The target was the DNA primase/polymerase bifunctional N-terminal domain-containing protein from Streptomyces.

Target sequence: MLPAAQLASRPLNVKVGADFDIVVLPEEQARKAVDALAHCRPHPIGAAMARRSEWVLFLPPGSGLGAQWPTPARHFDSGTLQVPPLLTVCEEPRWVRLGNTVHGGRAYTAPLVLHPLLPLLG

Starting nanobody (VHH), numbered sequentially along the chain: QVQLVESGGGLVQAGGSLRLSCAASGSTFSNYIMGWYRQAPGKQRDFLAVITTDGGTNYADSVKGRFTISRDNAKNTAYLQMNSLKVEDTAVYYCAADLDLYDGAPYWGQGTQVTVSS

Predicted structure:
Amino acid sequence: MLPAAQLASRPLNVKVGADFDIVVLPEEQARKAVDALAHCRPHPIGAAMARRSEWVLFLPPGSGLGAQWPTPARHFDSGTLQVPPLLTVCEEPRWVRLGNTVHGGRAYTAPLVLHPLLPLLG
Amino acid sequence: QVQLVESGGGLVQAGGSLRLSCAASGSTFSNYIMGWYRQAPGKQRDFLAVITTDGGTNYADSVKGRFTISRDNAKNTAYLQMNSLKVEDTAVYYCAADLDLYDGAPYWGQGTQVTVSS
């Protein structure tokens, strides 16, 4: 579970496609998506980590929608991802959004908002 | 737990119109993000339209100006008004819902067939 990995004392390898899917996209595009949705409550972009000038967005499992994801974004529903703890001495990977897991809000990114938005960020 | 039921599909001539409905179960419909996708045989699903909880809309370029998504929160229903239909609009049409209150997979209906004849 993603919140448990954030609270761990060391990096954990987690399985993609079990408790979450991911979308990987360039940092510039990810920041544009956050800004474009700044007016939405709660914010539709949830937990995200950054590495190598990309963001990894965490989405609910089954978020592929049966659809093609517009390049340069890529959706994954399988594989393994190393997730850092919140307090890490390394700058990469690092958390850039923690999601809202305390108040029952959206911890994961809403796929029905993200998928249609991506072609517009262009 | 949440069920989505599409209706309103059928056979229509090119240039005609159809209105699809997606009835959602549950008392919290106003918190759903609702969307419409379609799938032609042998293809992946194509995005058509989305409506947010506050009524914001977005459309695929291929249907912009011809299709209109709307919602009626009192009836727990989303709609897709489809005008100026073309043969290439022939597909199974699916509604989708994404719950804002809790993180979970999107819900999908079972689909409704739209066939546009020339």

All structures and effects on binding described here were predicted by computer, not measured in a laboratory.

## Trial 1: Asp98Glu/Leu101Tyr

The Asp98Glu/Leu101Tyr variant seemed, in the prediction, to bind more strongly than the starting design, the first reference. In CDR3, Asp98 had formed a salt bridge with target Arg106 and packed against target Leu112. The longer glutamate kept both, added packing against target Ala110 and Pro111, and hydrogen-bonded to the Leu112 backbone. Leu101 had only grazed target Gly104, whereas the tyrosine rested against target Pro42, a favorable partner for an aromatic ring. Either substitution could have supplied the gain, and both entered the new reference.

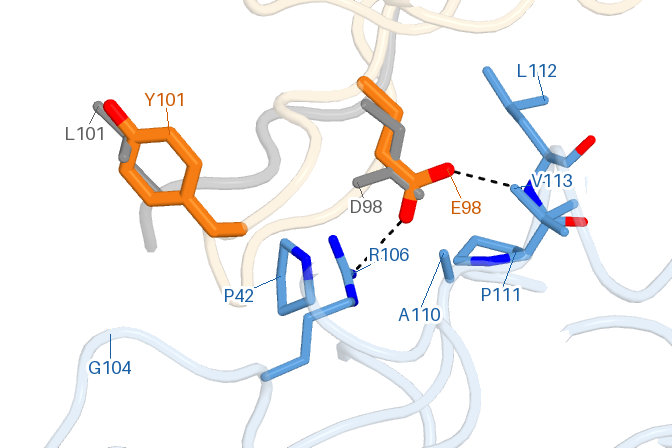
Asp98Glu/Leu101Tyr near target Pro42, Arg106 and Ala110 to Val113, with old side chains in gray, new ones in orange and target residues in blue. Here and below, any dashes link polar atoms that lie close in one sampled model; the discussion ignores those that don't recur across predictions.

## Trial 2: Ile33Leu/Asn58Ser

After Ile33Leu/Asn58Ser, the modelled interface was much less stable than the reference's. In CDR1, Ile33 had packed against target Val113, while leucine met target Leu112 instead. In CDR2, Asn58 had hydrogen-bonded to the backbone of target Pro116, but the shorter serine merely brushed target Leu120. Both substitutions altered the hold on the same helical stretch, so their shares of the loss could not be separated. Neither was kept.

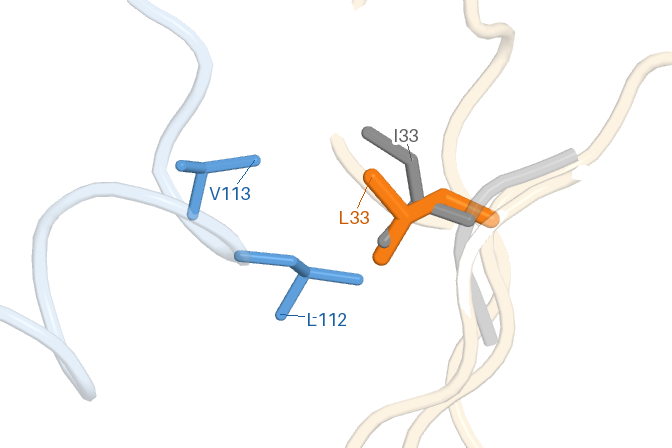
Ile33Leu beside target Leu112 and Val113.

## Trial 3: Ala97Asn/Tyr101Arg

By the model's reckoning, Ala97Asn/Tyr101Arg was a far weaker binder than the reference. CDR3 position 97 had only marginal contact with target Leu112, before and after. Arg101 gave up the tyrosine's packing on target Pro42 and lay at the edge of target Arg106. Lost packing and neighboring positive charges could explain the decline, although the larger, polar Asn97 may also have disturbed the base of the loop. The pair was dropped.

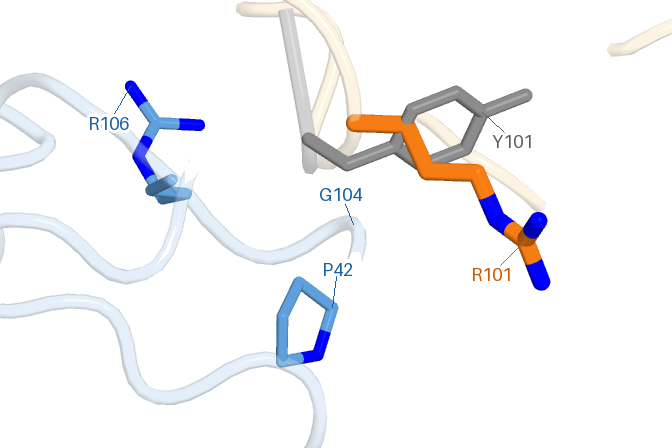
Tyr101Arg with target Pro42, Gly104 and Arg106.

## Trial 4: Asp103Ile/Pro106Tyr

For Asp103Ile/Pro106Tyr, the computed result was a large loss of binding relative to the reference. The binder's Asp103 had packed against target Ala107 and Tyr108 and hydrogen-bonded to their backbone, while its Pro106 lay against target Pro111 and Leu112. The variant could not be placed reliably, so its contacts were unknown. An isoleucine side chain cannot form hydrogen bonds, and tyrosine is bulkier and less constraining than proline, so either change might have unsettled CDR3. The reference stood.

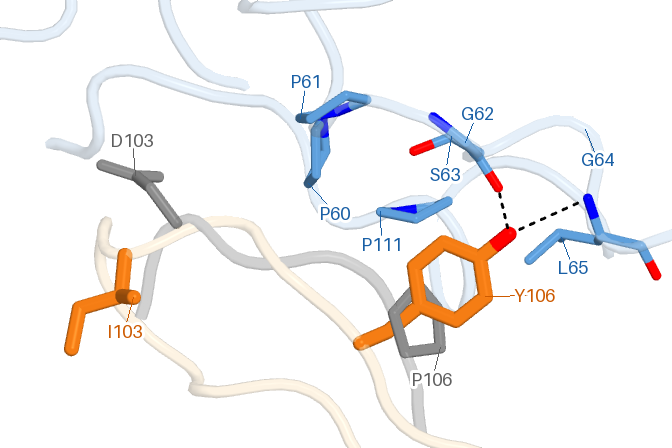
Pro106Tyr and Asp103Ile with target Pro60 to Leu65 and Pro111.

## Trial 5: Glu98Ser/Tyr101Phe

Glu98Ser/Tyr101Phe sharply reduced predicted binding relative to the reference, and again no dependable binding geometry emerged. Serine lacks the charge and reach with which Glu98 had engaged target Arg106 and Ala110 to Leu112. Phenylalanine retains the ring that had met target Pro42 and loses only a hydroxyl. That made Glu98Ser the likelier cause, though it was not tested alone. Both substitutions were discarded.

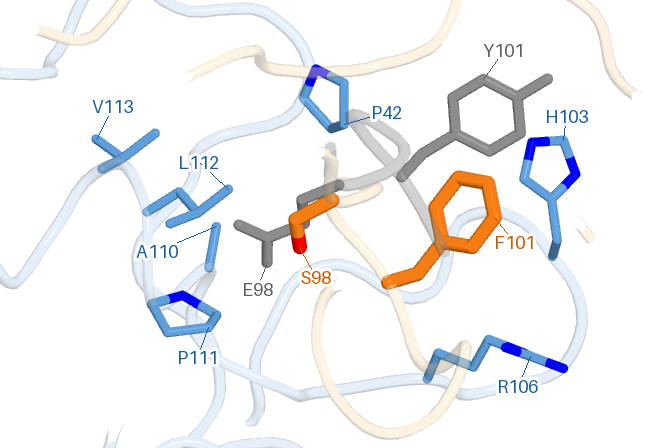
Glu98Ser/Tyr101Phe with target Pro42, Arg106 and Ala110 to Val113.

## Trial 6: Asp100Ala

The Asp100Ala variant appeared in the model to bind more strongly than the reference. Asp100 had formed a salt bridge with target Arg106 in the starting design, but in the reference it offered only a backbone hydrogen bond to that residue, which alanine preserved. Removing a carboxylate that no longer had a partner may have eased charge crowding in an acidic CDR3. The contacts themselves showed no gain, and the binder's Ile33 even lost its packing on target Val113. This variant became the reference.

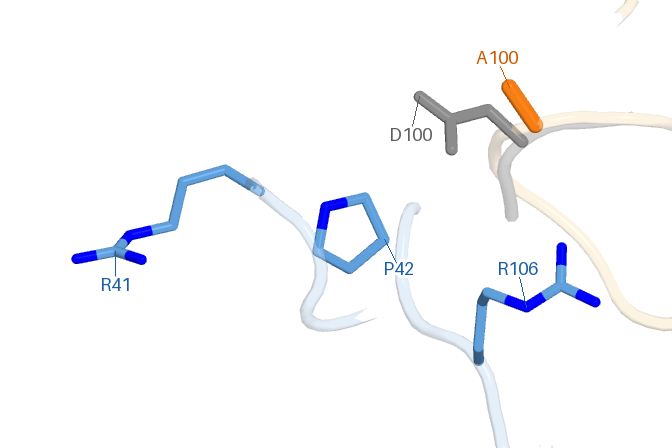
Asp100Ala near target Arg41, Pro42 and Arg106.

## Trial 7: Leu99Val/Asp103Met

With Leu99Val/Asp103Met, the predicted interface was far less stable than the reference's. Leu99 had made a backbone hydrogen bond to target Arg106, whereas valine had no lasting contact. Asp103 had packed along target Arg106 to Tyr108 and bonded to the backbone of Ala107 and Tyr108; methionine kept only the Tyr108 packing. The binder's Tyr102 also lost its backbone bond to Arg106. CDR3 appeared to have loosened from this target loop, through either substitution or both, and neither was retained.

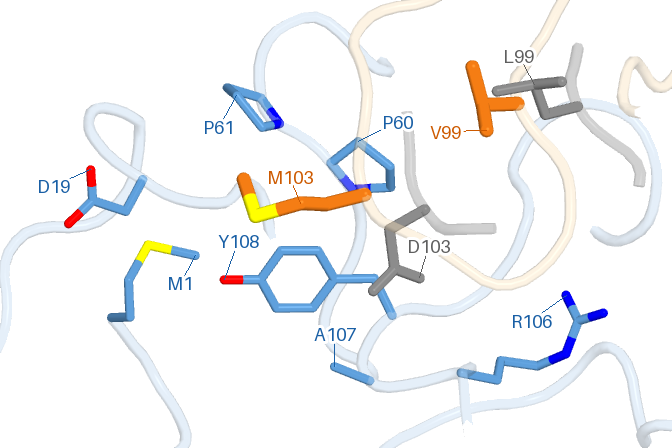
Leu99Val/Asp103Met with target Pro60, Pro61 and Arg106 to Tyr108.

## Trial 8: Gly56Ile/Tyr102Arg

The model rated Gly56Ile/Tyr102Arg about as good a binder as the reference. CDR2 position 56 made no persistent target contact as either residue. Arg102 kept the tyrosine's backbone hydrogen bond to target Arg106 and added a bond to the backbone of target Gly104, with no evident benefit. A contact made through the main chain can survive a change of side chain, which probably explained the tolerance. The reference was unchanged.

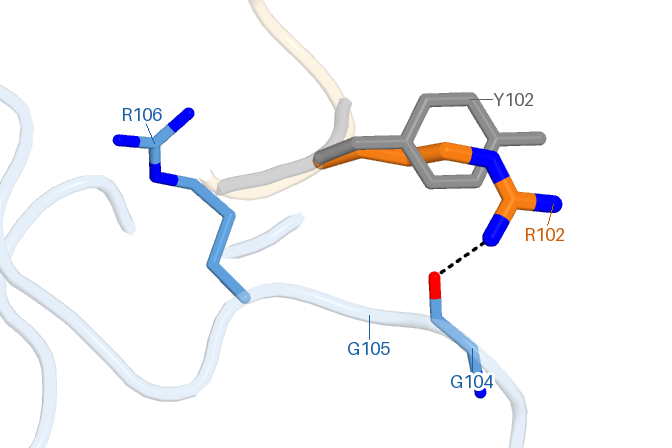
Tyr102Arg beside target Gly104, Gly105 and Arg106.

## Trial 9: Val50Ile/Asp103Ile

The predicted result for Val50Ile/Asp103Ile was a steep loss of binding against the reference, with no trustworthy placement on the target. Val50 in CDR2 had packed against target Pro116, and the larger isoleucine might have crowded it. Ile103 again removed the carboxylate facing the target's Arg106 to Tyr108 loop. Its presence in trial 4 as well cast suspicion on it, without clearing Val50Ile. Neither went forward.

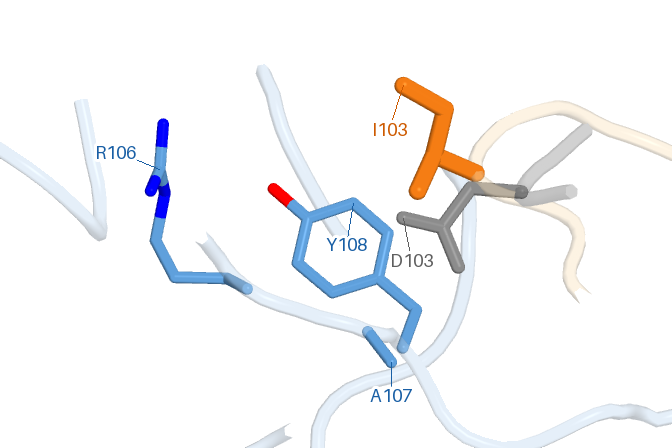
Asp103Ile with target Arg106, Ala107 and Tyr108.

## Trial 10: Asn58Ile/Gly104Arg

Asn58Ile/Gly104Arg improved computed binding over the reference. Position 58 exchanged its hydrogen bond to the backbone of target Pro116 for packing on Pro116 and Leu117, a nonpolar helical surface suited to isoleucine. The binder's position 104 only skimmed target Pro60, as glycine or as arginine. Elsewhere in the binder, Ile33 regained target Val113 and Asp103 formed a salt bridge with target Arg106. Ile58 offered the more direct explanation, but Arg104 may have helped by reshaping CDR3. Both were carried into the new reference.

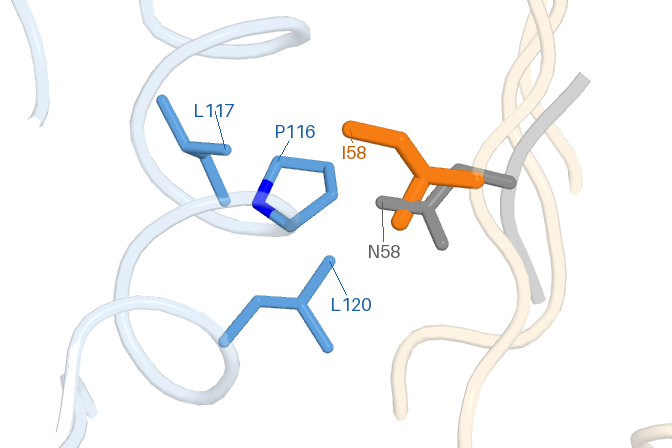
Asn58Ile beside target Pro116, Leu117 and Leu120.

## Trial 11: Ala105Ile

The Ala105Ile variant seemed, by prediction, to bind less strongly than the reference. In CDR3, Ala105 had lightly touched the target loop from Pro60 to Ser63, and isoleucine packed against Pro60. That firmer contact did not explain the loss. A bulky, β-branched side chain may have strained CDR3 where it passed this loop. Alanine was retained.

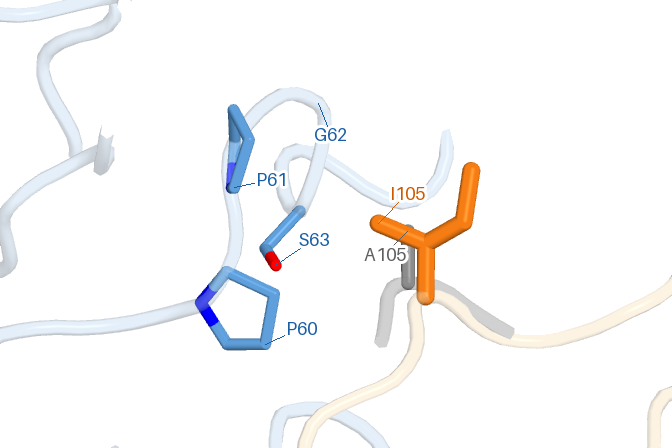
Ala105Ile next to target Pro60 to Ser63.

## Trial 12: Glu98Met/Asp103Ser

Glu98Met/Asp103Ser left the modelled interface less stable than the reference's. Methionine preserved the packing on target Ala110 to Leu112, but not the salt bridge to Arg106 or the bond to the Leu112 backbone. Ser103 bonded to the backbone of target Arg106 and Tyr108 and packed on Tyr108, yet it too lost a salt bridge. The binder's Leu99 and Tyr102 lost their backbone bonds to Arg106, and its Tyr37 left Leu112. Packing and neutral hydrogen bonds apparently could not replace the acidic pair, and the variant was set aside.

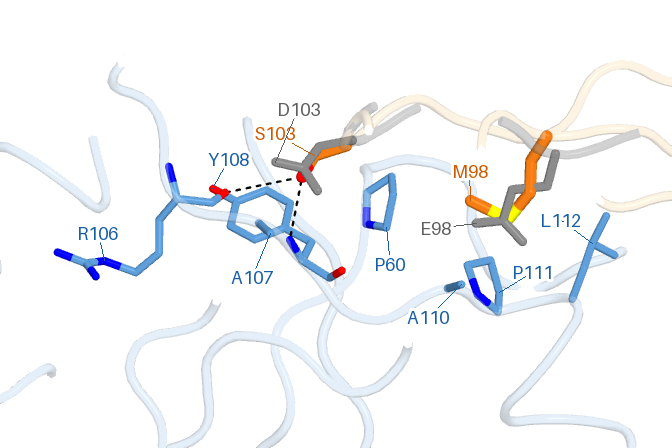
Glu98Met/Asp103Ser with target Arg106 to Tyr108 and Ala110 to Leu112.

## Trial 13: Asp103Tyr

By the model's estimate, Asp103Tyr was a weaker binder than the reference. Tyrosine packed against target Tyr108 and Ala110 but gave up the aspartate's salt bridge and its bonds to the target backbone. The binder's Glu98 and Leu99 also lost their polar links to target Arg106, and Ile58 lost target Leu117. As a lone substitution, this tied a loss directly to position 103, suggesting that a compact carboxylate there helped organize the neighboring contacts. Asp103 stayed.

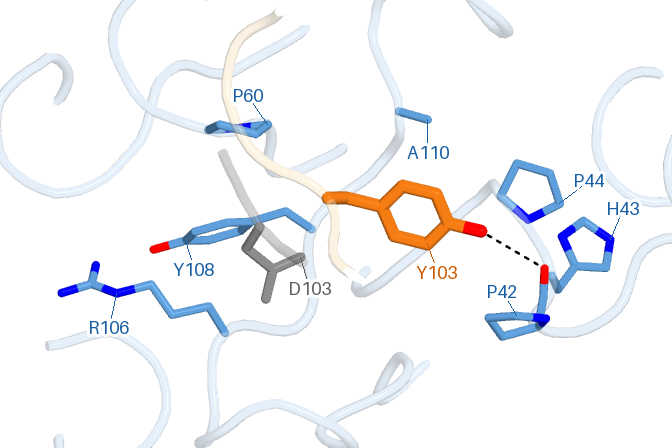
Asp103Tyr with target Arg106, Tyr108 and Ala110.

## Trial 14: Tyr102Phe/Asp103Leu

For Tyr102Phe/Asp103Leu, computed binding showed a loss relative to the reference. Phe102 traded the backbone bond to target Arg106 for packing on target Pro42, Pro44 and Ala110. Leu103 left the Arg106 to Tyr108 loop and met target Val102. The binder's Glu98 and Leu99 again lost their links to Arg106, and Ile33 lost target Val113. The resemblance to trial 13 pointed to the missing aspartate, though Phe102 could have contributed. Neither substitution was adopted.

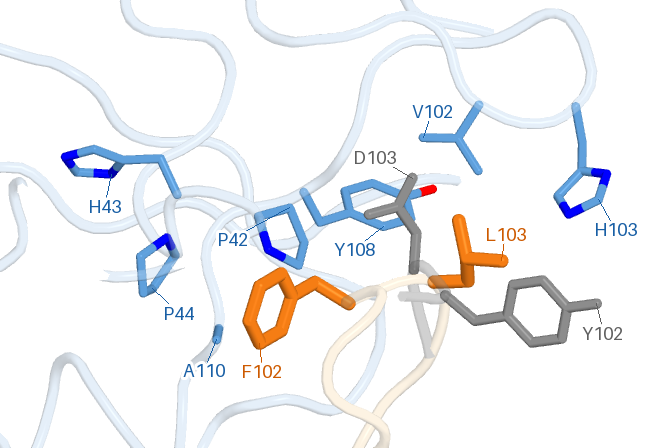
Tyr102Phe/Asp103Leu with target Pro42, Pro44, Val102, Tyr108 and Ala110.

## Trial 15: Gly35Phe/Arg104Trp

Gly35Phe/Arg104Trp greatly reduced predicted binding compared with the reference. Both positions had been peripheral, Gly35 in CDR1 near target Leu112 and Arg104 near target Pro60. Phe35 packed on Leu112 and Val113, while Trp104 lay against target Pro42, Pro44 and Tyr108 to Ala110 and bonded to the Tyr108 backbone.

The whole binder shifted, however. Its Ile33, Thr52 and Thr53 reached target Pro44, Cys40 and Arg41, respectively, while framework Tyr37 lost its packing on target Leu112 and His115 and its hydrogen bond to His115. One or both rings were probably too large for the original arrangement, and the reference stood.

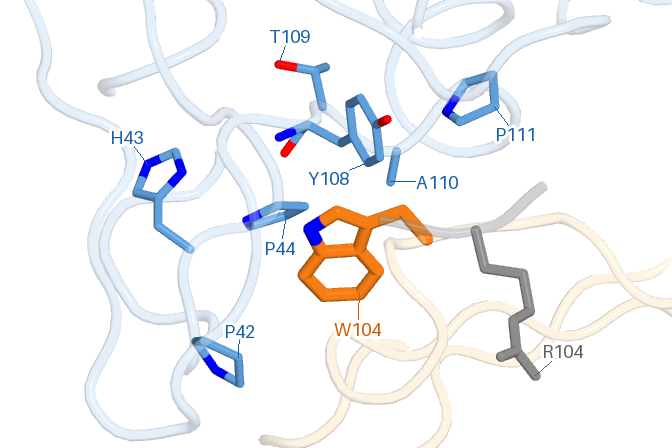
Arg104Trp with target Pro42 to Pro44 and Tyr108 to Pro111, the old binder laid onto the new pose.

## Trial 16: Tyr102Asp

The Tyr102Asp variant appeared in the prediction to bind about as strongly as the reference. Aspartate kept the backbone hydrogen bond to target Arg106, and the binder's Pro106 lost its packing on target Leu65. With arginine also tolerated in trial 8, charge at position 102 seemed to matter little, unlike the identity of neighboring residue 103. Tyrosine was kept.

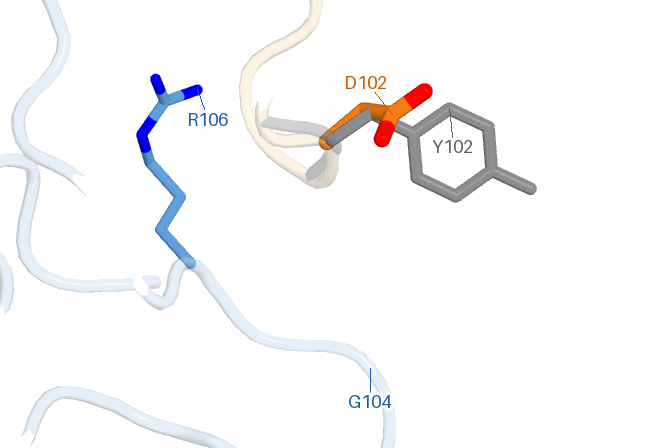
Tyr102Asp near target Gly104 and Arg106.

## Trial 17: Ile58Leu/Glu98Gly

After Ile58Leu/Glu98Gly, the computed interface was less stable than the reference's. Leu58 still packed on target Pro116 but exchanged Leu117 for Leu120. Gly98 retained only a faint contact with target Leu112, losing the glutamate's salt bridge, hydrogen bond and packing. As in trial 12, the binder's Leu99 and Tyr102 lost their bonds to target Arg106, and Tyr37 left Leu112. This recurrence suggested that Glu98 supported the surrounding interface, although Leu58 was not tested separately. Both were dropped.

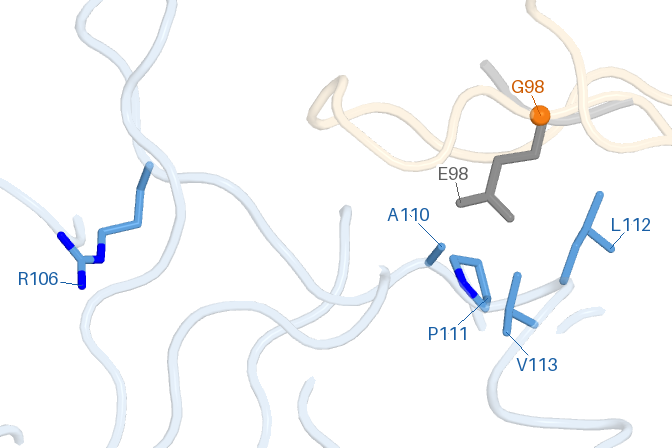
Glu98Gly with target Arg106 and Ala110 to Val113.

## Trial 18: Tyr102Pro

In the model's assessment, Tyr102Pro was as good a binder as the reference. Proline, which has no backbone NH, lost the bond to target Arg106 and packed against target Pro60 and Ala110. The binder's Glu98 and Leu99 lost their polar links to Arg106, and Tyr37 left target Leu112, while Tyr101 gained packing on Arg106 and Ile58 on target Leu120. The new packing may have compensated. Similar losses had accompanied earlier declines, so those contacts alone could not account for the outcomes. The reference remained.

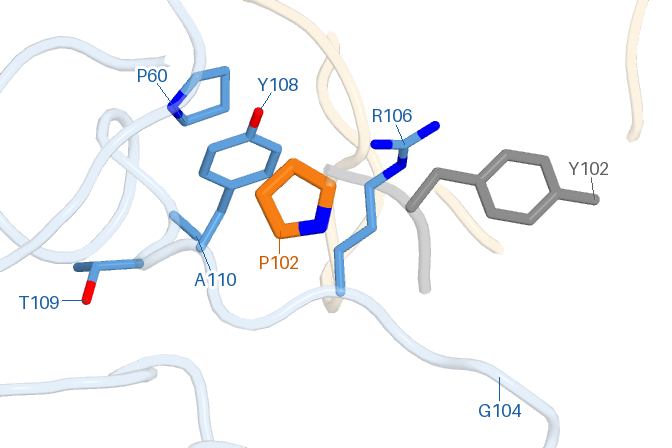
Tyr102Pro with target Pro60, Arg106, Tyr108 and Ala110.

## Trial 19: Ala100Leu

For Ala100Leu, the predicted result was parity with the reference. Leucine packed against target Pro42 in place of alanine's backbone bond to target Arg106. The binder's Ile58 gained target Leu120, while Ile33 lost target Val113. These exchanges apparently balanced, consistent with position 100 accepting either a small or a larger nonpolar residue. Alanine was retained.

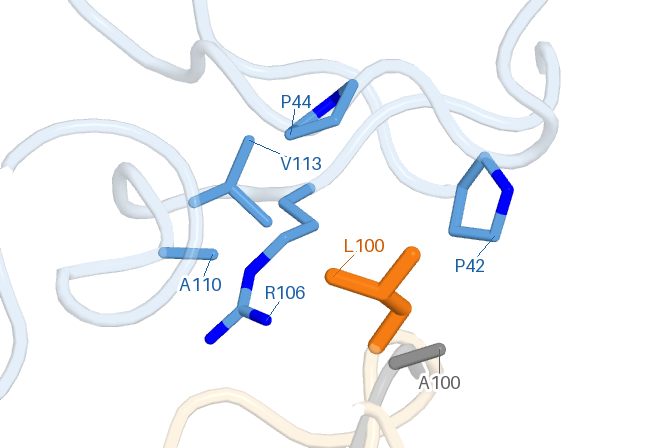
Ala100Leu with target Pro42, Pro44, Arg106, Ala110 and Val113.

## The final design

The best design was the reference established in trial 10, carrying Asn58Ile/Asp98Glu/Asp100Ala/Leu101Tyr/Gly104Arg. It was predicted to bind far better than the starting nanobody, with a confidently modelled interface.

Final sequence: QVQLVESGGGLVQAGGSLRLSCAASGSTFSNYIMGWYRQAPGKQRDFLAVITTDGGTIYADSVKGRFTISRDNAKNTAYLQMNSLKVEDTAVYYCAAELAYYDRAPYWGQGTQVTVSS

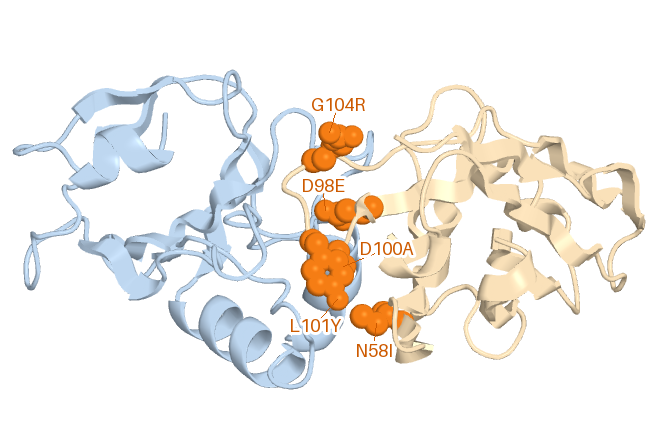
The whole final complex, with the target in pale blue, the binder in pale orange and the side chains that differ from the start as orange spheres.

## What the predictions favored

At the target's Arg106 to Tyr108 loop, the predictions favored two well-placed acids in CDR3. Asp103 paired with Arg106 and bonded to the loop's backbone, while Glu98 reached both Arg106 and the start of the adjacent helix. Every variant replacing either fared worse, though only Asp103Tyr isolated the effect. More acid was not better: position 100 preferred alanine or leucine, and aspartate at 102 added nothing.

Along the target's helical stretch from Pro111 to Leu117, the favored surface was largely nonpolar, formed by the binder's Ile33, Phe47, Val50, Ile58, Ala96 and Pro106, with Tyr37 hydrogen-bonding to target His115. The binder's Tyr101 covered target Pro42. Framework Gln44, Arg45 and Trp108 met the target's Leu65 to Gln68 loop but were never varied. Binder position 102 was permissive, as position 56 appeared to be.

The predictions argued against replacing Glu98 or Asp103, enlarging Ala105 to isoleucine, or placing large aromatics at binder positions 35 and 104 together. Extra packing did not help when it came with a displaced binder or the loss of either acid.